Our target is a DUF4314 domain-containing protein from Selenomonas, and the sequence we used may be just one domain of it. The site of interest spans short strands and their neighbouring loops, and is rich in aromatic and other nonpolar side chains. The binder is a nanobody, with numbering sequential along each chain.

Target sequence: MKFLSREHIKILRKKYLAGTVVELISMEDTQAPPAGTLGMVWGVDGAGSILVCWRNGFFLSLIPEVDEFRIMKSVNKKSSHQQ

Starting nanobody: QVQLVESGGGLVQPGGSLRLSCAASGSISSSNIMGWYRQAPGKQRELVAHIFPGVGTLYADSVKGRFTISRDNAKNTVYLQMNSLKPEDTAVYYCNEINPGAIPPRGRSPDEYGSWGQGTQVTVSS

Co-folded model of the target and the binder:
Amino acid sequence: MKFLSREHIKILRKKYLAGTVVELISMEDTQAPPAGTLGMVWGVDGAGSILVCWRNGFFLSLIPEVDEFRIMKSVNKKSSHQQ
Amino acid sequence: QVQLVESGGGLVQPGGSLRLSCAASGSISSSNIMGWYRQAPGKQRELVAHIFPGVGTLYADSVKGRFTISRDNAKNTVYLQMNSLKPEDTAVYYCNEINPGAIPPRGRSPDEYGSWGQGTQVTVSS
């Protein structure tokens, strides 16, 4: 697995905030949940994996350049930014 | 190893409410992921809810809007408030605790790296 740059990991962390809802499209893993399963991001690790808990209860990370998924619901930043 | 003990199950009419508790016998790190799963006879254990410290909650679609997971760190206890109960909610409910550092990068079922209670029966019937 290739190491991502520090700047790329910062971009991923901004894009995949904890609480973000994603949908799995495809993953090459024998324990992958079915396509269409929703999950919640709970972090991005130092290797650039997107940490997800799927609604089937499995904890399977997404590899952004390998796995296919889409964002279904983003986390809003603090509500006070409206002011 | 931490022991988890569920309580608060029982028999309830449809539309009723129950509050489950999960007490830990030892110290649980405030950073650990807590959750509730359930298993009906002849079915696979399924996720009900998780609470992720500093992040939020995750609910199964079948319970969203009716169940609320919460945590009291001072009492070392996790709760599941169950409202608008339906017969299909009938199951044994299990509490679980997951150390996030124990989850492999390509994690598996929480059966392999979580701690589990013995369960409490919830029965919803008219």
């Amino acid at each position: 697995m290739k190491f991502l740059s520090r700047e790329h990991i910062k971009i991923l962390r901004k894009k995949y905030l904890a609480g973000t809802v994603v949908e799995l499209i495809s993953m090459e893993d024998t324990q992958a949940p079915p396509a269409g399963t929703l999950g919640m991001v709970w972090g991005v690790d130092g290797a650039g994996s997107i940490l997800v808990c799927w609604r089937n209860g499995f904890f399977l990370s997404l590899i952004p350049e390998v796995d296919e998924f889409r964002i279904m619901k983003s986390v809003n930043k603090k509500s006070s930014h409206q002011q | 190893q931490v022991q988890l003990v569920e309580s608060g199950g029982g028999l309830v009419q449809p539309g009723g409410s129950l509050r489950l508790s999960c007490a830990a016998s030892g110290s649980i790190s405030s950073s650990n992921i807590m959750g509730w799963y359930r298993q009906a006879p002849g079915k696979q254990r399924e996720l009900v809810a998780h609470i992720f410290p500093g992040v939020g909650t995750l609910y199964a679609d079948s319970v969203k809007g009716r169940f609320t997971i919460s945590r009291d760190n001072a009492k070392n206890t996790v709760y599941l408030q169950m409202n608008s109960l339906k017969p299909e909610d009938t199951a044994v409910y299990y509490c679980n605790e997951i150390n996030p550092g124990a989850i492999p990068p390509r994690g598996r079922s929480p059966d392999e790296y979580g701690s589990w209670g013995q369960g409490t029966q919830v029965t919803v019937s008219s």

Everything you will hear about structures and binding was predicted by computer, and none of it was measured.

In the starting complex, the nanobody's CDR2 lay across the target's A18, M40, W42 and C53. Target F59 was surrounded by binder I33, H50, F52, I98, I103 and Y113, while CDR3 also reached target Q31, F58 and S61. From the framework, Y37 hydrogen-bonded to the backbone of target G57, and D61 formed a salt bridge with target R55.

In each round, a script edited the best design so far, which I will call the reference.

We began with P100->V in CDR3, and its predicted effect was to reduce target engagement. Valine still touched target W42, as proline had. However, binder V55 lost that tryptophan, and binder G107 lost its backbone hydrogen bond with target F59. Proline's ring restricts the backbone, so it may have been shaping the loop as well as supplying a contact.

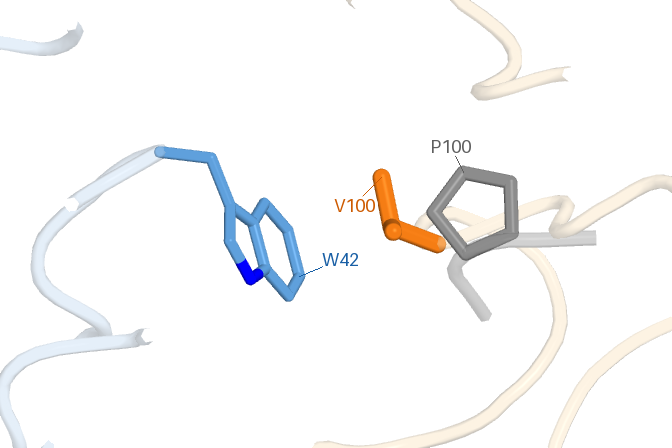
P100->V beside target W42, with the old side chain in gray, the new one in orange and the target's residues in blue. These views use one predicted model apiece and draw its polar contacts as dashes; some don't hold up in repeat predictions, and the text doesn't count them.

Round two combined I33->V in CDR1, Y59->Q in CDR2 and R108->F in CDR3, and the variant's modelled hold on the target was weaker. The shorter V33 only grazed target F59, and Q59 gave up the tyrosine's faint contact with target R55. F108 reached target F59 and made a backbone hydrogen bond to Q31, and binder R106 gained a salt bridge with target D29. Those gains evidently fell short, though we cannot blame any single edit.

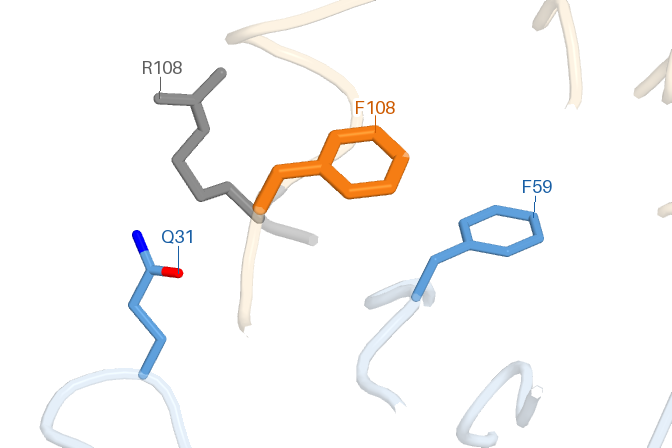
R108->F with target Q31 and F59.

In round three, I33->V, L58->K and Y59->D together sharply decreased the predicted affinity. The complex could not be placed reliably, so we have only the old contacts to reason from. Binder L58 had rested on target M40 and C53, and a charged lysine plausibly suited that nonpolar surface poorly, but the other edits may have contributed.

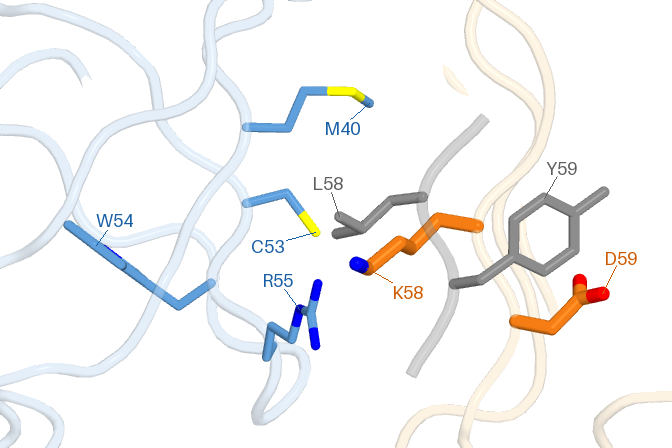
L58->K and Y59->D near target M40, C53, W54 and R55.

Next we evaluated F52->I and G56->F in CDR2 with I103->V in CDR3, and this binder was predicted to bind more weakly than the reference. Again the pose was uncertain. Binder F52 had spanned target M40, W42, C53 and F59, and I103 had touched W42 and F59. Both became smaller, while a bulky ring replaced a glycine at the edge of target M40, and any of these could have disturbed the fit.

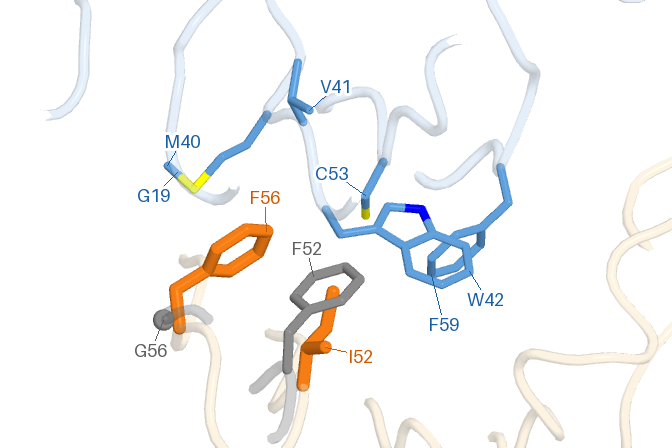
F52->I and G56->F near target M40, W42, C53 and F59.

Round five tried F52->M alone, and computed binding deteriorated. Methionine kept target M40 but lost W42, C53 and F59. Binder H50 picked up target C53, while L58 slipped off M40. Methionine is nonpolar too, so I infer that the broad, flat shape of phenylalanine mattered.

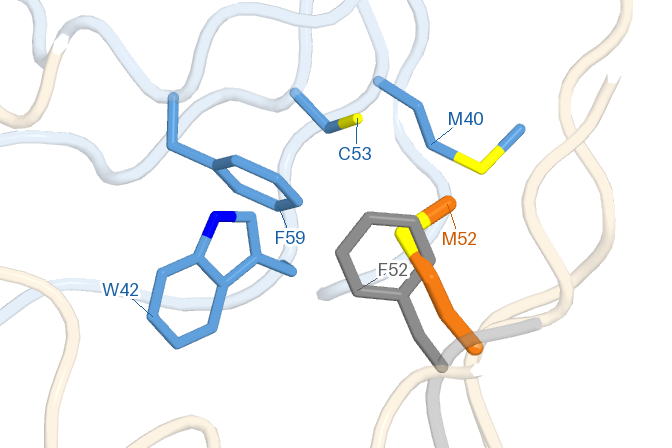
F52->M with target M40, W42, C53 and F59.

At the same position, F52->S greatly reduced predicted engagement. No dependable pose emerged. Small, polar serine would leave bare the nonpolar patch that the ring had covered, which fits a loss larger than methionine's.

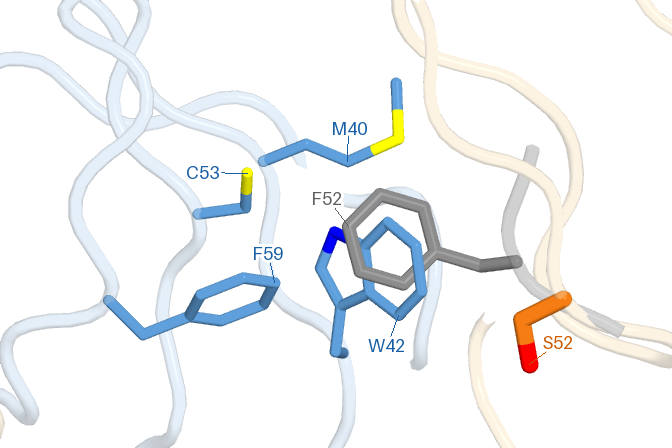
F52->S with target M40, W42, C53 and F59.

In the R108->L variant of round seven, the expected hold on the target was essentially unchanged. Arginine's contact with target Q31 disappeared, but the backbone of L108 bonded to target F59 as the bond from binder G107 went. Binder Y113 also gained a hydrogen bond to the backbone of target G57. The loop seemed to trade contacts evenly, and we kept the starting design.

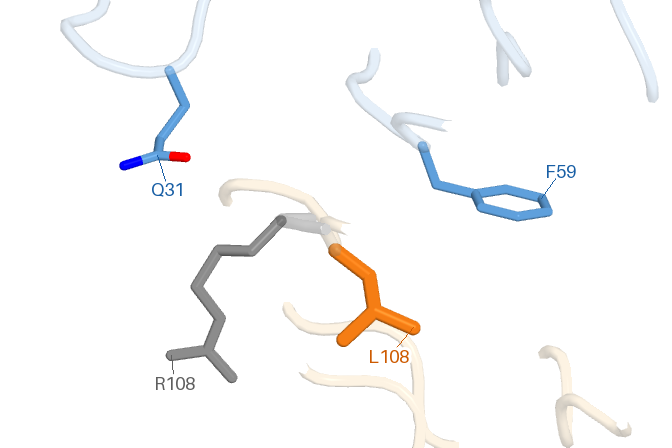
R108->L with target Q31 and F59.

One residue along, S109->P did not appreciably alter the predicted affinity. Serine had lain against target F58, whereas proline merely brushed Q31. Binder R106 gained the salt bridge with target D29, and Y37 lost its packing against target G57. This looked like another even exchange, and it was not carried forward.

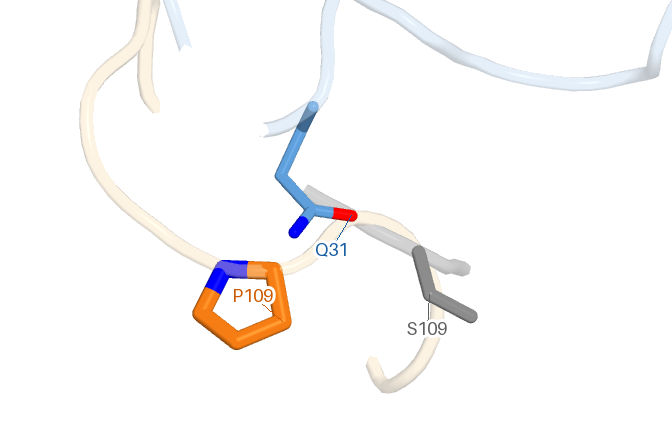
S109->P near target Q31, with the old binder laid onto the new pose.

Round nine evaluated V55->E in CDR2 with P100->Y and G107->W in CDR3, and this binder was predicted to bind far more weakly. We had no trustworthy pose to inspect. The edits put a charge where valine had met target A18 and W42, removed the proline beside W42, and placed the largest side chain where glycine had bonded to the backbone of target F59. Each was a plausible liability.

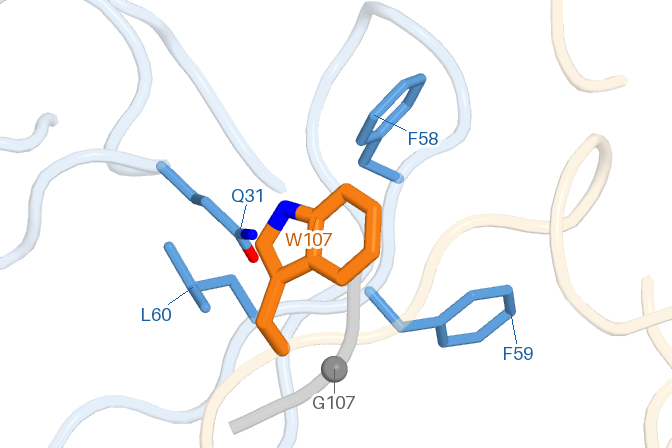
G107->W near target Q31, F58, F59 and L60.

Round ten brought F52->T, L58->P and Y113->L, and modelled binding deteriorated steeply. The binder found no convincing placement. Two aromatic rings that had touched target F59 were gone, and proline may have distorted the backbone facing target M40 and C53. The earlier edits at binder position 52 make threonine a suspect, without isolating it.

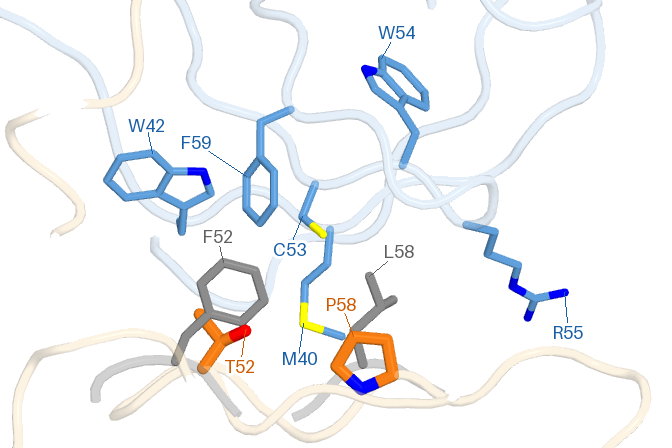
F52->T and L58->P near target M40, W42, C53, R55 and F59.

Then came F52->H, V55->Y and R108->L, whose combined effect was a large drop in predicted engagement. The pose was unresolved. R108->L had been neutral alone, which points toward the CDR2 pair. Histidine offered a smaller, more polar ring to the patch around target M40 and W42, and tyrosine added bulk beside target A18.

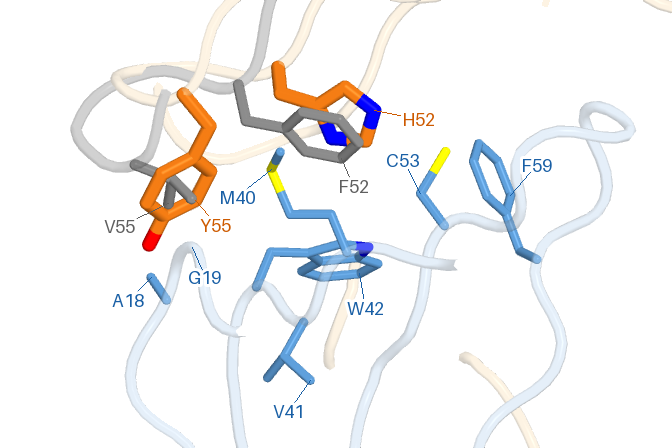
F52->H and V55->Y near target A18, M40, W42, C53 and F59.

In round twelve's variant, with T57->G, I103->L and S109->H, the computed hold was weaker. G57 of the binder gave up a marginal contact with target M40, and H109 stayed against target F58. L103 kept target W42 but lost F59, and binder V55 lost W42. Isoleucine's branching may have been better at bridging those rings, although the edits were not separated.

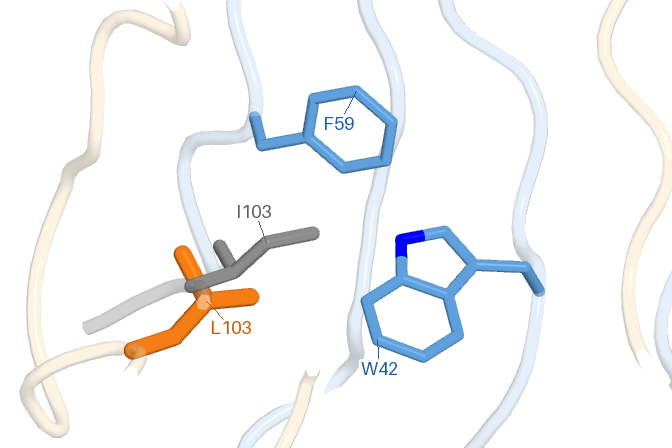
I103->L with target W42 and F59.

On its own, in round thirteen, V55->E decreased the predicted affinity. Valine had nestled against target A18 and W42, while glutamate made no lasting contact. A carboxylate probably preferred water to that nonpolar surface.

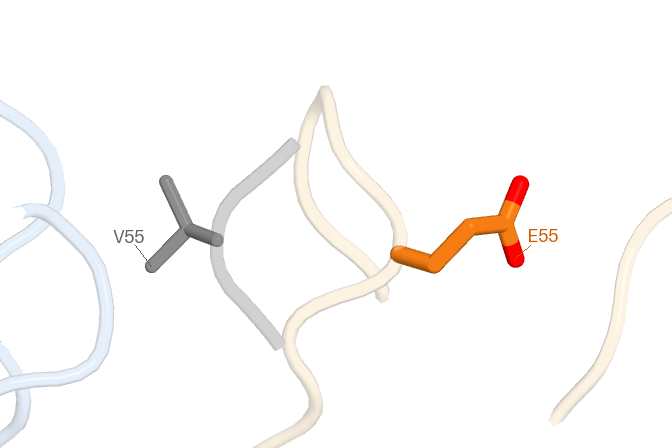
V55->E with the old binder laid onto the new pose and no target residue close enough to draw.

Round fourteen evaluated L58->V, R106->Y and Y113->F, and this binder was predicted to bind more strongly than the reference. V58 kept target M40 and C53 and added R55, while F113 stayed against target F59. Y106 only skimmed target L60, giving up arginine's contact with M27 and its salt bridge with D67. Elsewhere, binder L47 reached target N56 and V55 shifted from W42 to M40, though binder P105 and G107 lost backbone hydrogen bonds. Closer seating around CDR2 may have outweighed the losses, but no edit can claim the credit alone. All three went into the new reference.

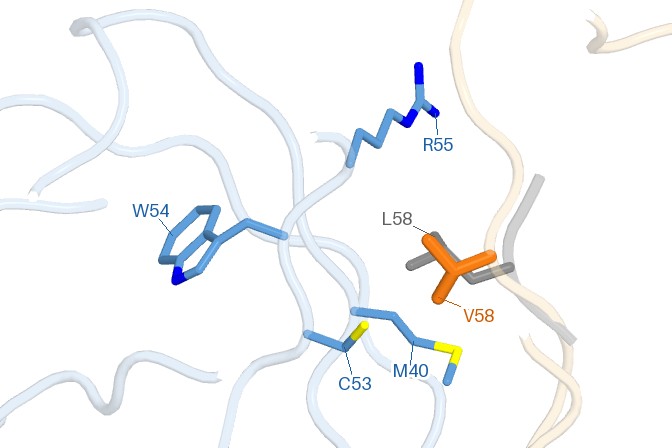
L58->V with target M40, C53, W54 and R55.

Round fifteen made the edit V55->I, and predicted binding improved. In the reference, valine touched target A18 and M40. Isoleucine kept both and also reached W42. Its extra carbon apparently filled out the nonpolar patch while preserving valine's branched shape, and this design became the reference.

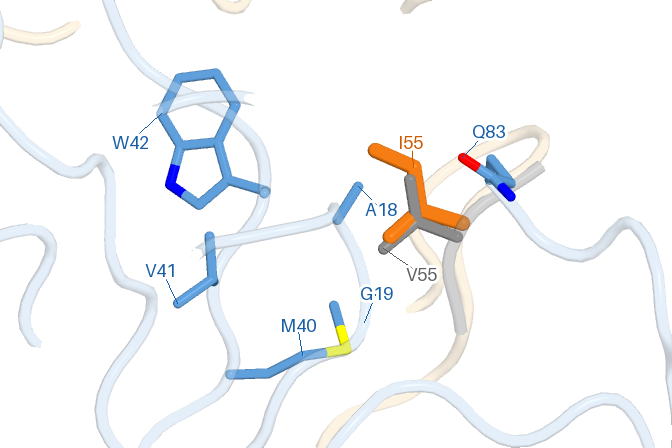
V55->I with target A18, M40 and W42.

We followed with I55->Y, which greatly reduced modelled engagement. Tyrosine still met target A18 and M40 but lost W42, and binder R108 lost a hydrogen bond it had been making to target Q31. A long, rigid ring with a polar tip presumably fitted less well than a compact aliphatic group, though these contacts hardly explain so large a drop.

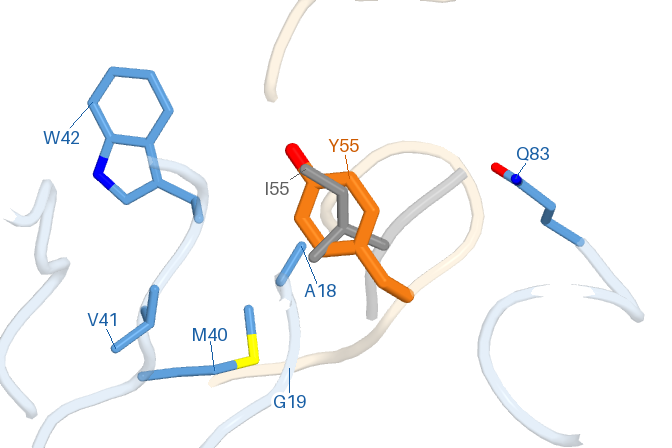
I55->Y with target A18, M40 and W42.

In the S109->N variant of round seventeen, the predicted hold was about the same. Asparagine lay against target F58 just as serine had. The hydrogen bond from binder R108 to target Q31 vanished here too, at no evident cost, suggesting that it contributed little. The reference kept its serine.

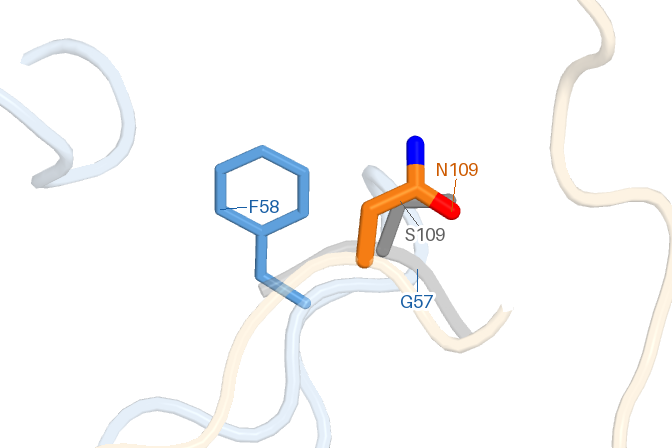
S109->N with target G57 and F58.

In round eighteen, G114->A in CDR3 increased the computed affinity. Neither glycine nor alanine made a sustained contact with the target, but binder P105 regained its backbone hydrogen bond to target S61. Alanine allows fewer backbone conformations, so it may have steadied the loop from a distance, although the contacts cannot establish that. We carried it forward.

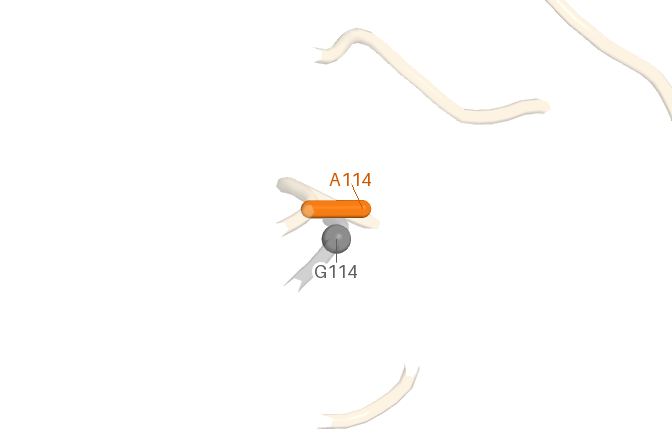
G114->A, with no target residue close enough to draw.

Round nineteen evaluated Y106->R, and this binder was predicted to bind about as strongly as the reference. Tyrosine had by now settled against target L60. Arginine kept that contact and added a salt bridge with target D29 and a hydrogen bond to the backbone of S61, while binder G107 bonded to target F59 again. Exposed polar contacts compete with water, which may be why they brought no net gain. Tyrosine stayed.

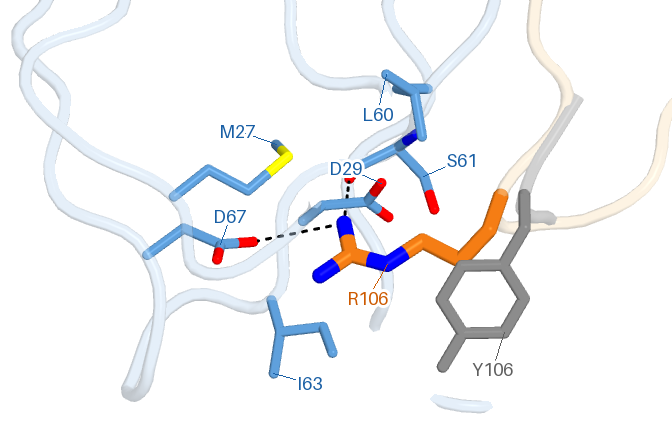
Y106->R with target D29, L60, S61 and D67.

The best design overall was therefore the one from round eighteen, carrying V55->I, L58->V, R106->Y, Y113->F and G114->A. Its predicted binding was far better than the starting nanobody's, and its interface was modelled with confidence.

Final nanobody: QVQLVESGGGLVQPGGSLRLSCAASGSISSSNIMGWYRQAPGKQRELVAHIFPGIGTVYADSVKGRFTISRDNAKNTVYLQMNSLKPEDTAVYYCNEINPGAIPPYGRSPDEFASWGQGTQVTVSS

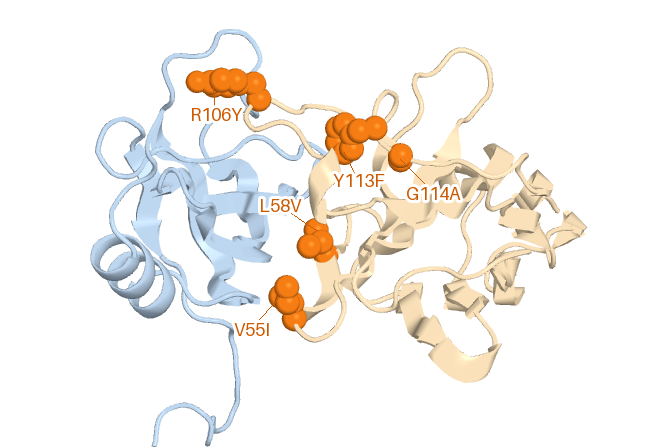
The whole final complex, with the target in pale blue, the binder in pale orange and the side chains that differ from the start as orange spheres.

So what does this target want? The predictions favor nonpolar side chains shaped to its A18, M40, W42, C53 and F59. On the binder, that means phenylalanine at 52 to span the patch, a branched aliphatic residue at 55, with isoleucine the best tried, and proline at 100 beside target W42. The best design also had valine at 58, isoleucine at 103 and phenylalanine at 113, though those positions were only edited in combinations. Framework Y37, L47 and D61 met the target's R55 to G57 loop and were never varied.

In CDR3, the predictions favor alanine over glycine at 114, away from the target, in a loop whose backbone bonded to target F59, L60 and S61. Binder positions 106, 108 and 109 tolerated the single edits tried, and extra salt bridges there brought no clear predicted benefit. What they advise against is replacing the ring at 52 with a flexible or small polar side chain, swapping the proline at 100 for valine, or putting a negative charge or a bulky aromatic at 55.